Side chains at the interface of a minibinder and an M41 peptidase

Our target was a peptidase M41 domain-containing protein from the Rhizobium/Agrobacterium group: MRKCPKFYREVMSYGGGTPYKMRELRELAAYHEAGHAVAAWTQKLTIYSVSIEGNQQDAGYMIHEDSLRPSDLLFSPQSGRTRLGAERNIRVALAGEIAQKLFDPSSVEDRHGANDRLAVDTLLSALHGAMHRSLIDAHFRLLEIETKLIVSKYWSVIVAVASELLRQERLTGVRLSRVIKEATSHWRLSRDG

We started from this 63-residue minibinder: MTFAELKQAVKDAVNERTGLDPEVRVSFFQAAPLTPEQESAQNQRILRQHKKTLKIYAREDAQ

The site centred on an exposed target strand, Ala59 to Glu65. The binder laid its own strand, residues 24 to 30, alongside it and set Phe29 among the target's Leu25, Leu28, Ala29 and His32. The binder's first helix rested on target Tyr48 and Ile63, while its second ran across target Tyr61 toward Arg170 and Thr172. All the structures and binding effects here were predicted by a model, and none was measured experimentally.

We compared each variant with the best design up to that point, which I'll call the reference, beginning with the starting sequence.

The first step was I46Y. Versus the reference, this variant was predicted to be by far the weaker binder. Ile46, in the binder's second helix, had rested against target Tyr61. The variant could not be placed reliably, so we could only infer that a long aromatic side chain was too much for that space. We kept isoleucine.

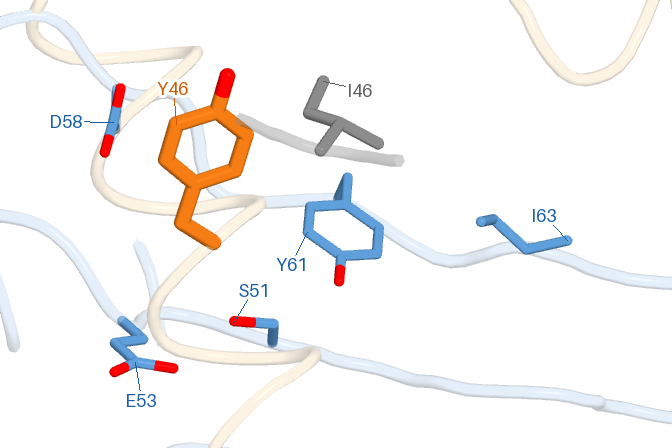
I46Y is laid onto the earlier pose, with the old side chain gray, the new one orange, and target residues, including Tyr61 and Ile63, blue. Dashes in these pictures mark polar contacts in a single prediction; the text counts only contacts that most of the models share.

Following K52I, the modelled complex was about equally stable. The substitution removed a positive charge from the second helix near target Arg170, leaving an isoleucine that hardly reached it. Backbone hydrogen bonds also shifted around the binder's strand. Relieving the apparent repulsion brought no net benefit, and the reference stood.

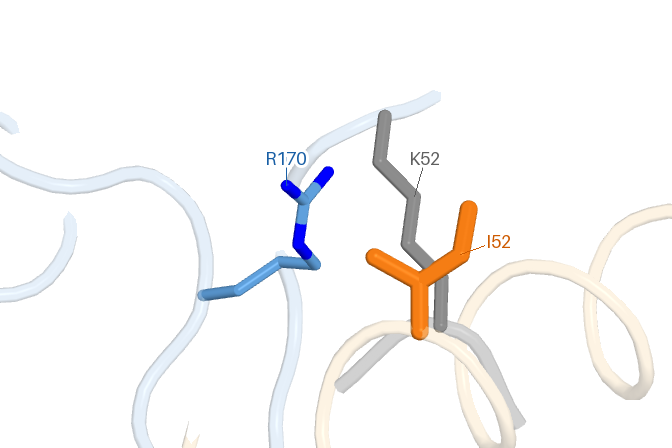
K52I is shown beside target Arg170.

For this binder, F28I/T53S greatly helped predicted binding and gave us a new reference. In the strand, Phe28 had packed against target Asn115 and hydrogen-bonded through its backbone to His32 and Asp116; the Ile28 backbone bonded to Asn115 instead. Binder Ser27, Phe29 and Ala31 gained hydrogen bonds to target Asp116, Ala59 and Gln57, respectively, though Phe29 lost one to Glu33. Ser53 only grazed target Ser49 and Thr172, where threonine had packed. Perhaps beta-branched isoleucine, which suits strands, seated this segment better, but neither substitution was tested alone.

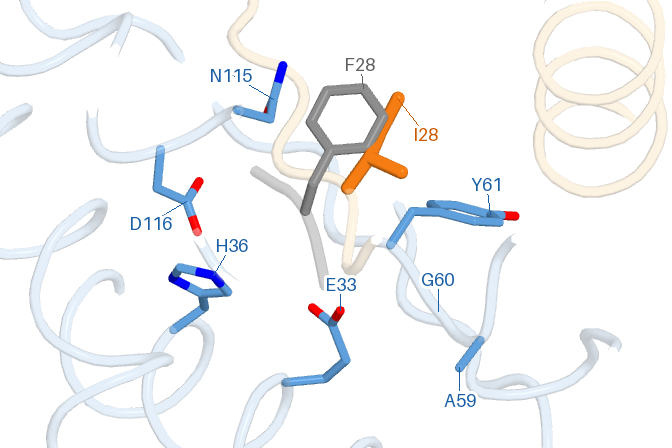
F28I is shown with target residues including His36, Tyr61, Asn115 and Asp116.

The binder with Q30D/A31R/K52E/E60Y was expected to bind far less avidly than the reference. Binder Gln30 and Ala31 had paired their backbones with target His112 and Gln57, and Ala31 also nestled against target Leu25. On the helix, Lys52 had leaned on target Arg170 and Glu60 had skimmed Thr172. No dependable pose emerged, so crowding by the arginine was only one possible explanation. We kept none of the four.

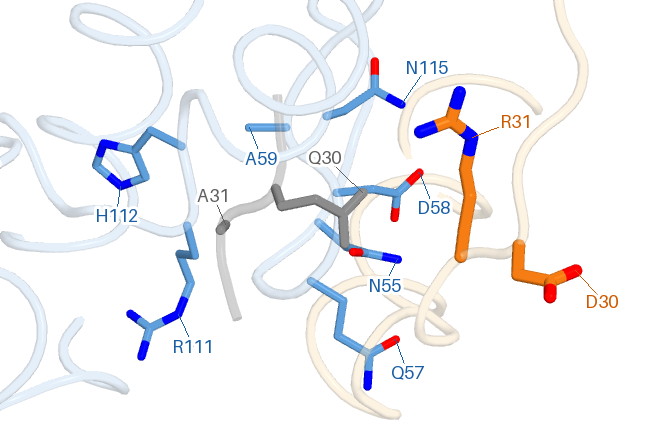
A31R and Q30D are laid onto the earlier pose near target Gln57, Arg111 and His112.

Here was the call for K52E alone: predicted binding was essentially flat. Glutamate replaced lysine's packing against target Arg170 with a salt bridge, and binder Glu23 gained one with target Arg69. Surface charge pairs often barely repay the cost of shedding water, which may have applied here. The reference stayed, and the preceding loss seemed to involve the other three substitutions.

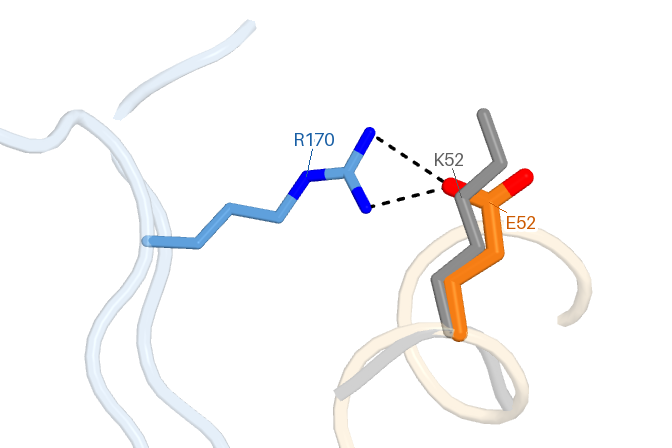
K52E is shown next to target Arg170.

Let's talk about V10A/P22V/K52E/S53T. It helped binding in the model and became the reference. Ala10, in the first helix, and Val22, in the loop before the strand, preserved packing against target Ile63 and Tyr48. Glu52 paired with target Arg170, and Thr53, its methyl group restored, settled back onto target Ser49 and Thr172. Binder Asp21 and Glu23 both gained salt bridges to target Arg69. Since K52E alone had been neutral, the gain probably needed at least one of its companions.

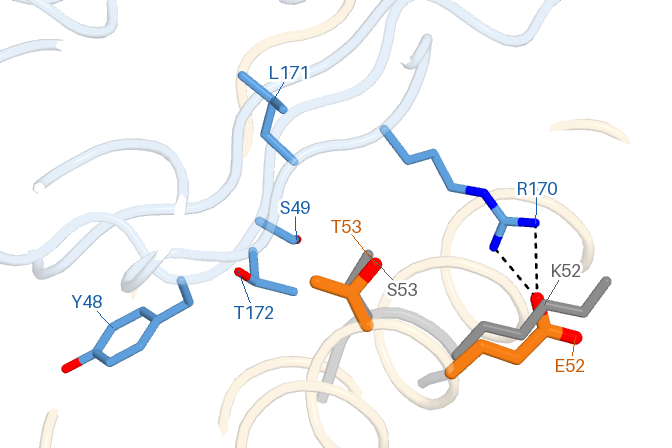
S53T and K52E are shown with target residues including Ser49, Arg170 and Thr172.

Next came V22N/F29H/Q30R/A31I, which was computed to be a much weaker binder than the reference. Phe29 had filled a largely nonpolar pocket; histidine hydrogen-bonded to target His32 and Gln100 but lost the packing against Leu25. Arg30 and Ile31 gave up backbone pairing with target His112 and Gln57, while Asn22 traded packing for a hydrogen bond at target Tyr48. The new polar contacts plausibly could not make up for a poorer pocket fit and a loosened strand. We set the group aside.

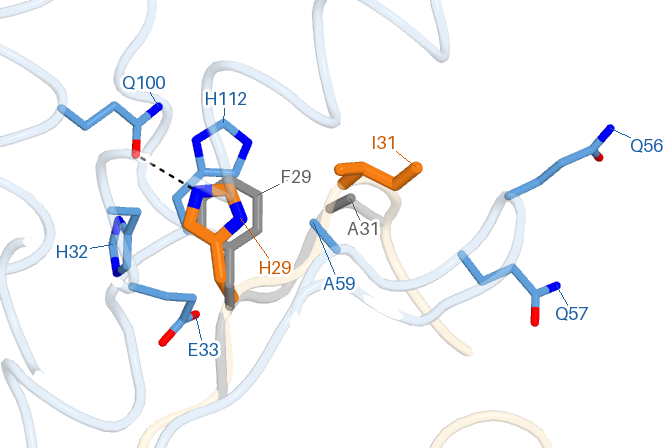
F29H and A31I are shown among target residues including His32, Gln57, Gln100 and His112.

Following Q30H/H50Q, the complex was predicted to be less stable, and the reference held. His30 lacked the backbone bond that Gln30 had made with target His112. In the second helix, Gln50 still touched target Ile63 but lost histidine's hydrogen bond to Ser49. Either loss could have mattered.

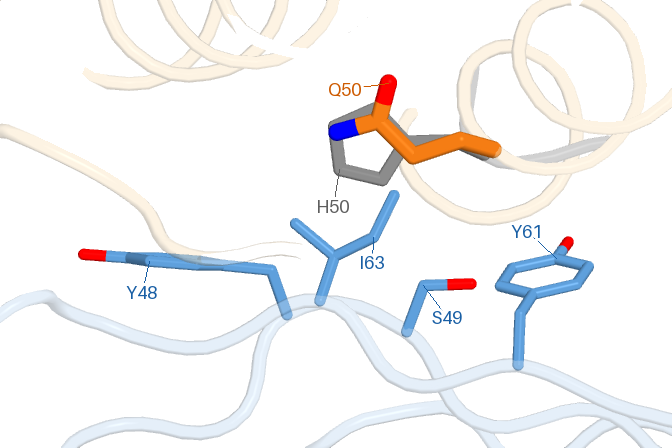
H50Q is shown with target Tyr48, Ser49, Tyr61 and Ile63.

For this binder, H50Y/E52W severely hindered modelled binding. Tyr50 lay against target Tyr48, Ser49 and Ile63 without hydrogen-bonding to the serine, and Trp52 merely brushed target Arg170, where glutamate had made a salt bridge. Binder Asp21 also let go of target Arg69. Position 52 had tolerated other changes, so suspicion fell on the larger ring at 50, although tryptophan was never tested alone. Neither was kept.

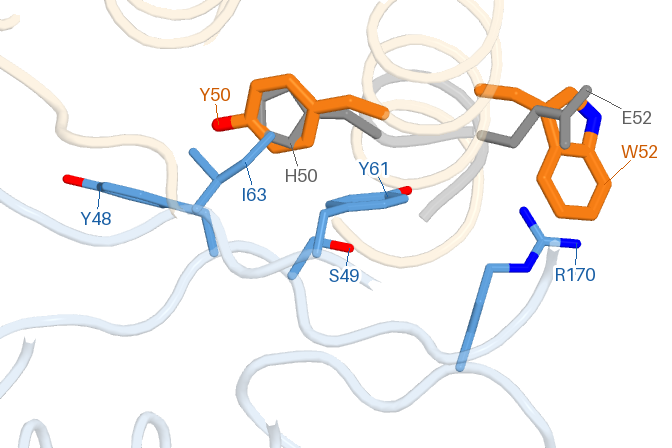
H50Y and E52W are shown with target residues including Ser49, Ile63 and Arg170.

The binder with V26N/Q38M/I46L/Y57M was expected to bind much less avidly than the reference and was dropped. Strand residue Val26 had covered target Ile63; asparagine contacted Tyr61 instead, and binder Ala10 lost Ile63 too. Leu46 stayed on target Tyr61, Met38 packed against target Gln57, and Met57 met target Thr172 where tyrosine had met Val174. A polar amide in a hydrophobic patch was a reasonable suspect, though the substitutions were not separated.

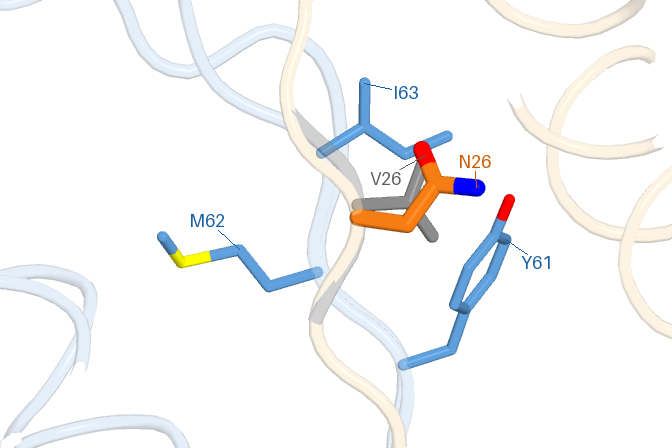
V26N is shown against target Tyr61, Met62 and Ile63.

The call for Q49I/K55E was that computed binding stayed roughly flat. Gln49, in the second helix, had hydrogen-bonded to target Ser51, Tyr61 and the Glu53 backbone. Isoleucine offered only packing, against target Glu53, Tyr61 and Arg170, which may have compensated. Binder position 55 made no lasting contact either way. We retained the reference.

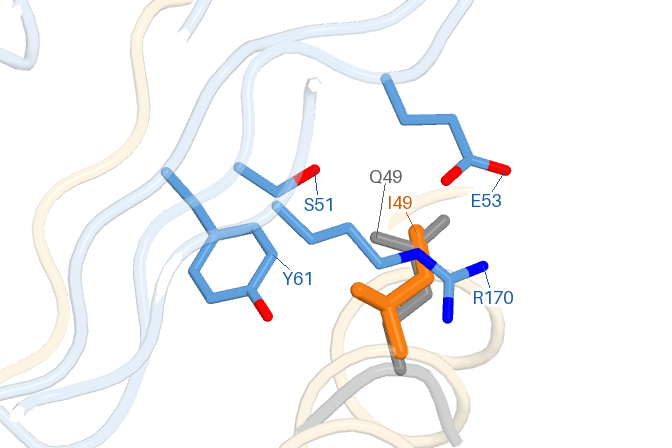
Q49I is shown with target Ser51, Glu53, Tyr61 and Arg170.

Let's turn to D61E. It made no appreciable difference to predicted binding and was not carried forward. Near the end of the binder's second helix, both acids only grazed target Val174, so the extra methylene apparently found little to do.

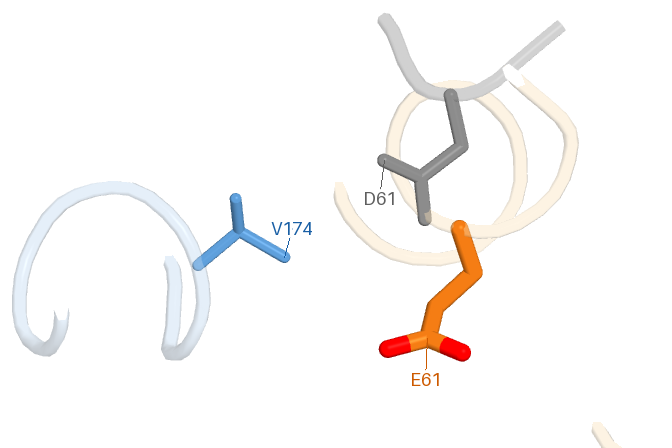
D61E is shown beside target Val174.

Versus the reference, the V22R/R25M variant was predicted to be far weaker. Val22 had rested on target Tyr48. Arg25, in the binder's strand, had paired its backbone with target His64, lain against His64, Asp66 and Asn89, and formed a salt bridge with Asp66. Methionine could not supply that charge, and arginine at 22 added bulk, but without a trustworthy pose both explanations remained guesses. The reference was unchanged.

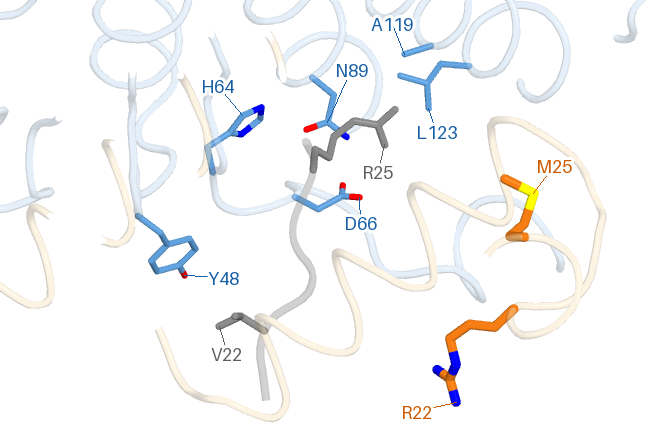
R25M and V22R are laid onto the earlier pose near target Tyr48, His64, Asp66 and Asn89.

Following E23D, the computed complex was about as stable as before. The shorter loop residue kept its backbone bond to target Asp66 and its packing against Asp66 and Pro70, but lost the Arg69 salt bridge. That bridge seemed dispensable, perhaps because binder Asp21 also engaged the arginine. Glutamate stayed.

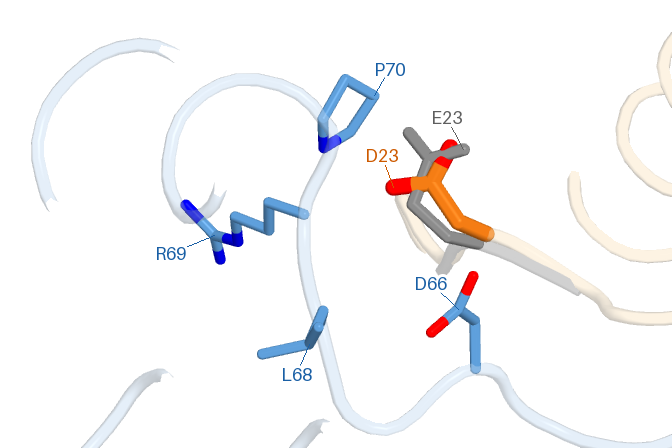
E23D is shown with target Asp66, Leu68, Arg69 and Pro70.

For this binder, D61K helped predicted binding, and we carried it forward. Where aspartate had scarcely reached target Val174, lysine packed against it. Binder Glu60 joined it there, and binder Tyr57 gained contact with target Tyr48. Because glutamate had changed little, lysine's longer hydrocarbon stem or its opposite charge probably mattered, though no new salt bridge appeared.

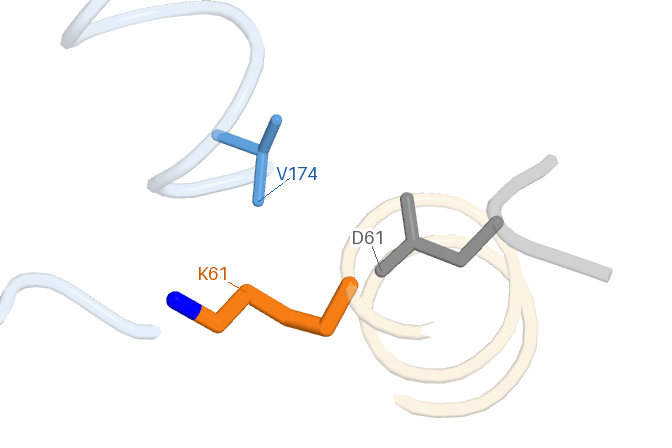
D61K is shown beside target Val174, with the old binder laid onto the new pose.

The binder with F3Y/R25Y/S27I/Y57W was expected to bind less avidly than this new reference. Tyr25 and Ile27 kept the strand's backbone pairing but lost, respectively, the salt bridge to target Asp66 and the hydrogen bond to target Asp116. In the helices, Tyr3 lost phenylalanine's contact with target Asn115, and Trp57 lost tyrosine's with target Tyr48. The missing polar partnerships may have contributed, but this step could not apportion the cost. We kept the reference.

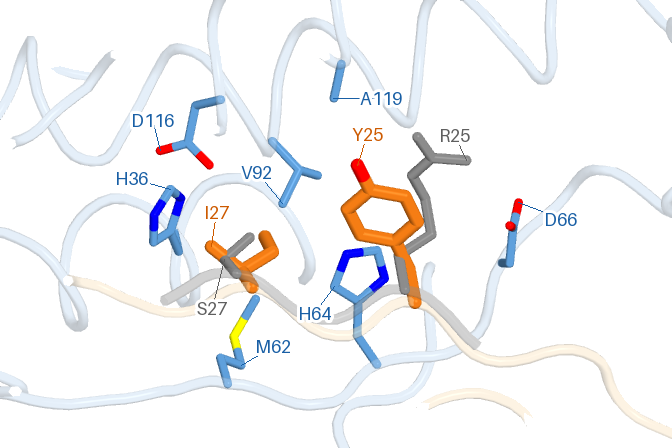
R25Y and S27I are shown with target residues including His36, His64, Asp66 and Asp116.

Here was the call for P33D/Q38E: modelled binding was about flat. In the loop after the strand, Asp33 replaced proline's packing against target Arg111 with a salt bridge. Glu38 hydrogen-bonded to target Gln57, which glutamine had only skimmed. The added contacts did not explain the lack of gain, and neither substitution was adopted.

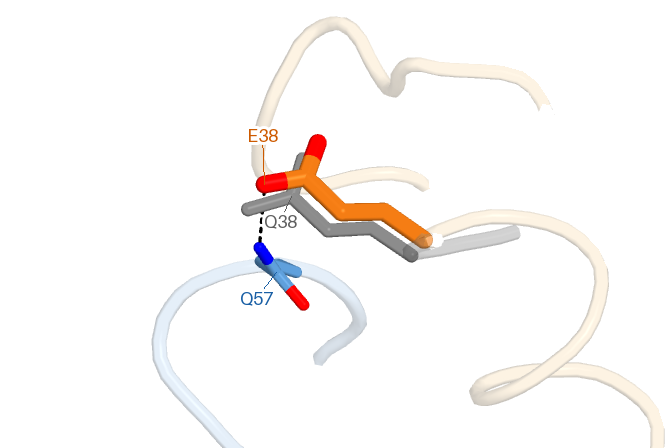
Q38E is shown next to target Gln57.

The best design overall therefore carried V10A/P22V/F28I/K52E/D61K. It was predicted to bind far better than the start, with a confidently modelled interface, and this was its sequence: MTFAELKQAAKDAVNERTGLDVEVRVSIFQAAPLTPEQESAQNQRILRQHKETLKIYAREKAQ

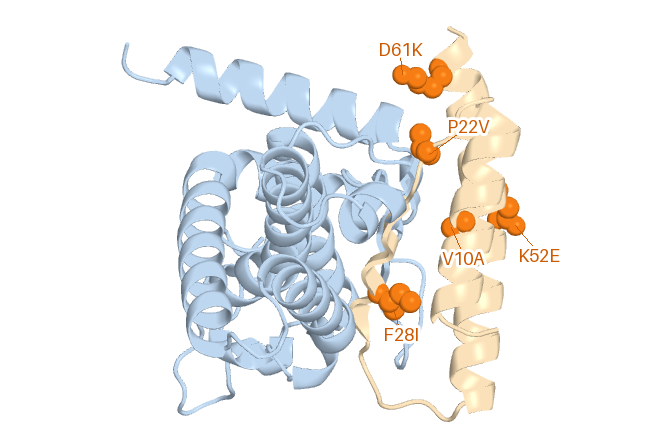
The whole final complex is shown with the target pale blue, the binder pale orange, and side chains that differ from the start as orange spheres.

So what did this target want? The predictions favored a binder strand paired along target Ala59 to His64, with arginine at 25 facing target Asp66, valine at 26 over Ile63, serine at 27 reaching Asp116, isoleucine at 28, and phenylalanine at 29 in the pocket by target Leu25. Beyond these, they favored binder Gln30 and a small Ala31, with their backbone bonds intact. Those preferences all came from grouped substitutions, so each remained tentative.

Along the binder's second helix, the predictions favored a compact aliphatic residue at 46 against target Tyr61, histidine at 50 bonding to target Ser49, and lysine at 61 against target Val174; threonine at 53 packed more fully than serine. Positions 46 and 61 had the cleanest evidence, from single substitutions. Binder positions 23, 33, 38, 49, 52 and 55 tolerated some change, and an extra surface salt bridge was no guarantee of improvement. What the predictions argued against was a large ring at 46 or 50, a polar replacement at 26 or 29, and changes that cost the strand its polar partners on the target.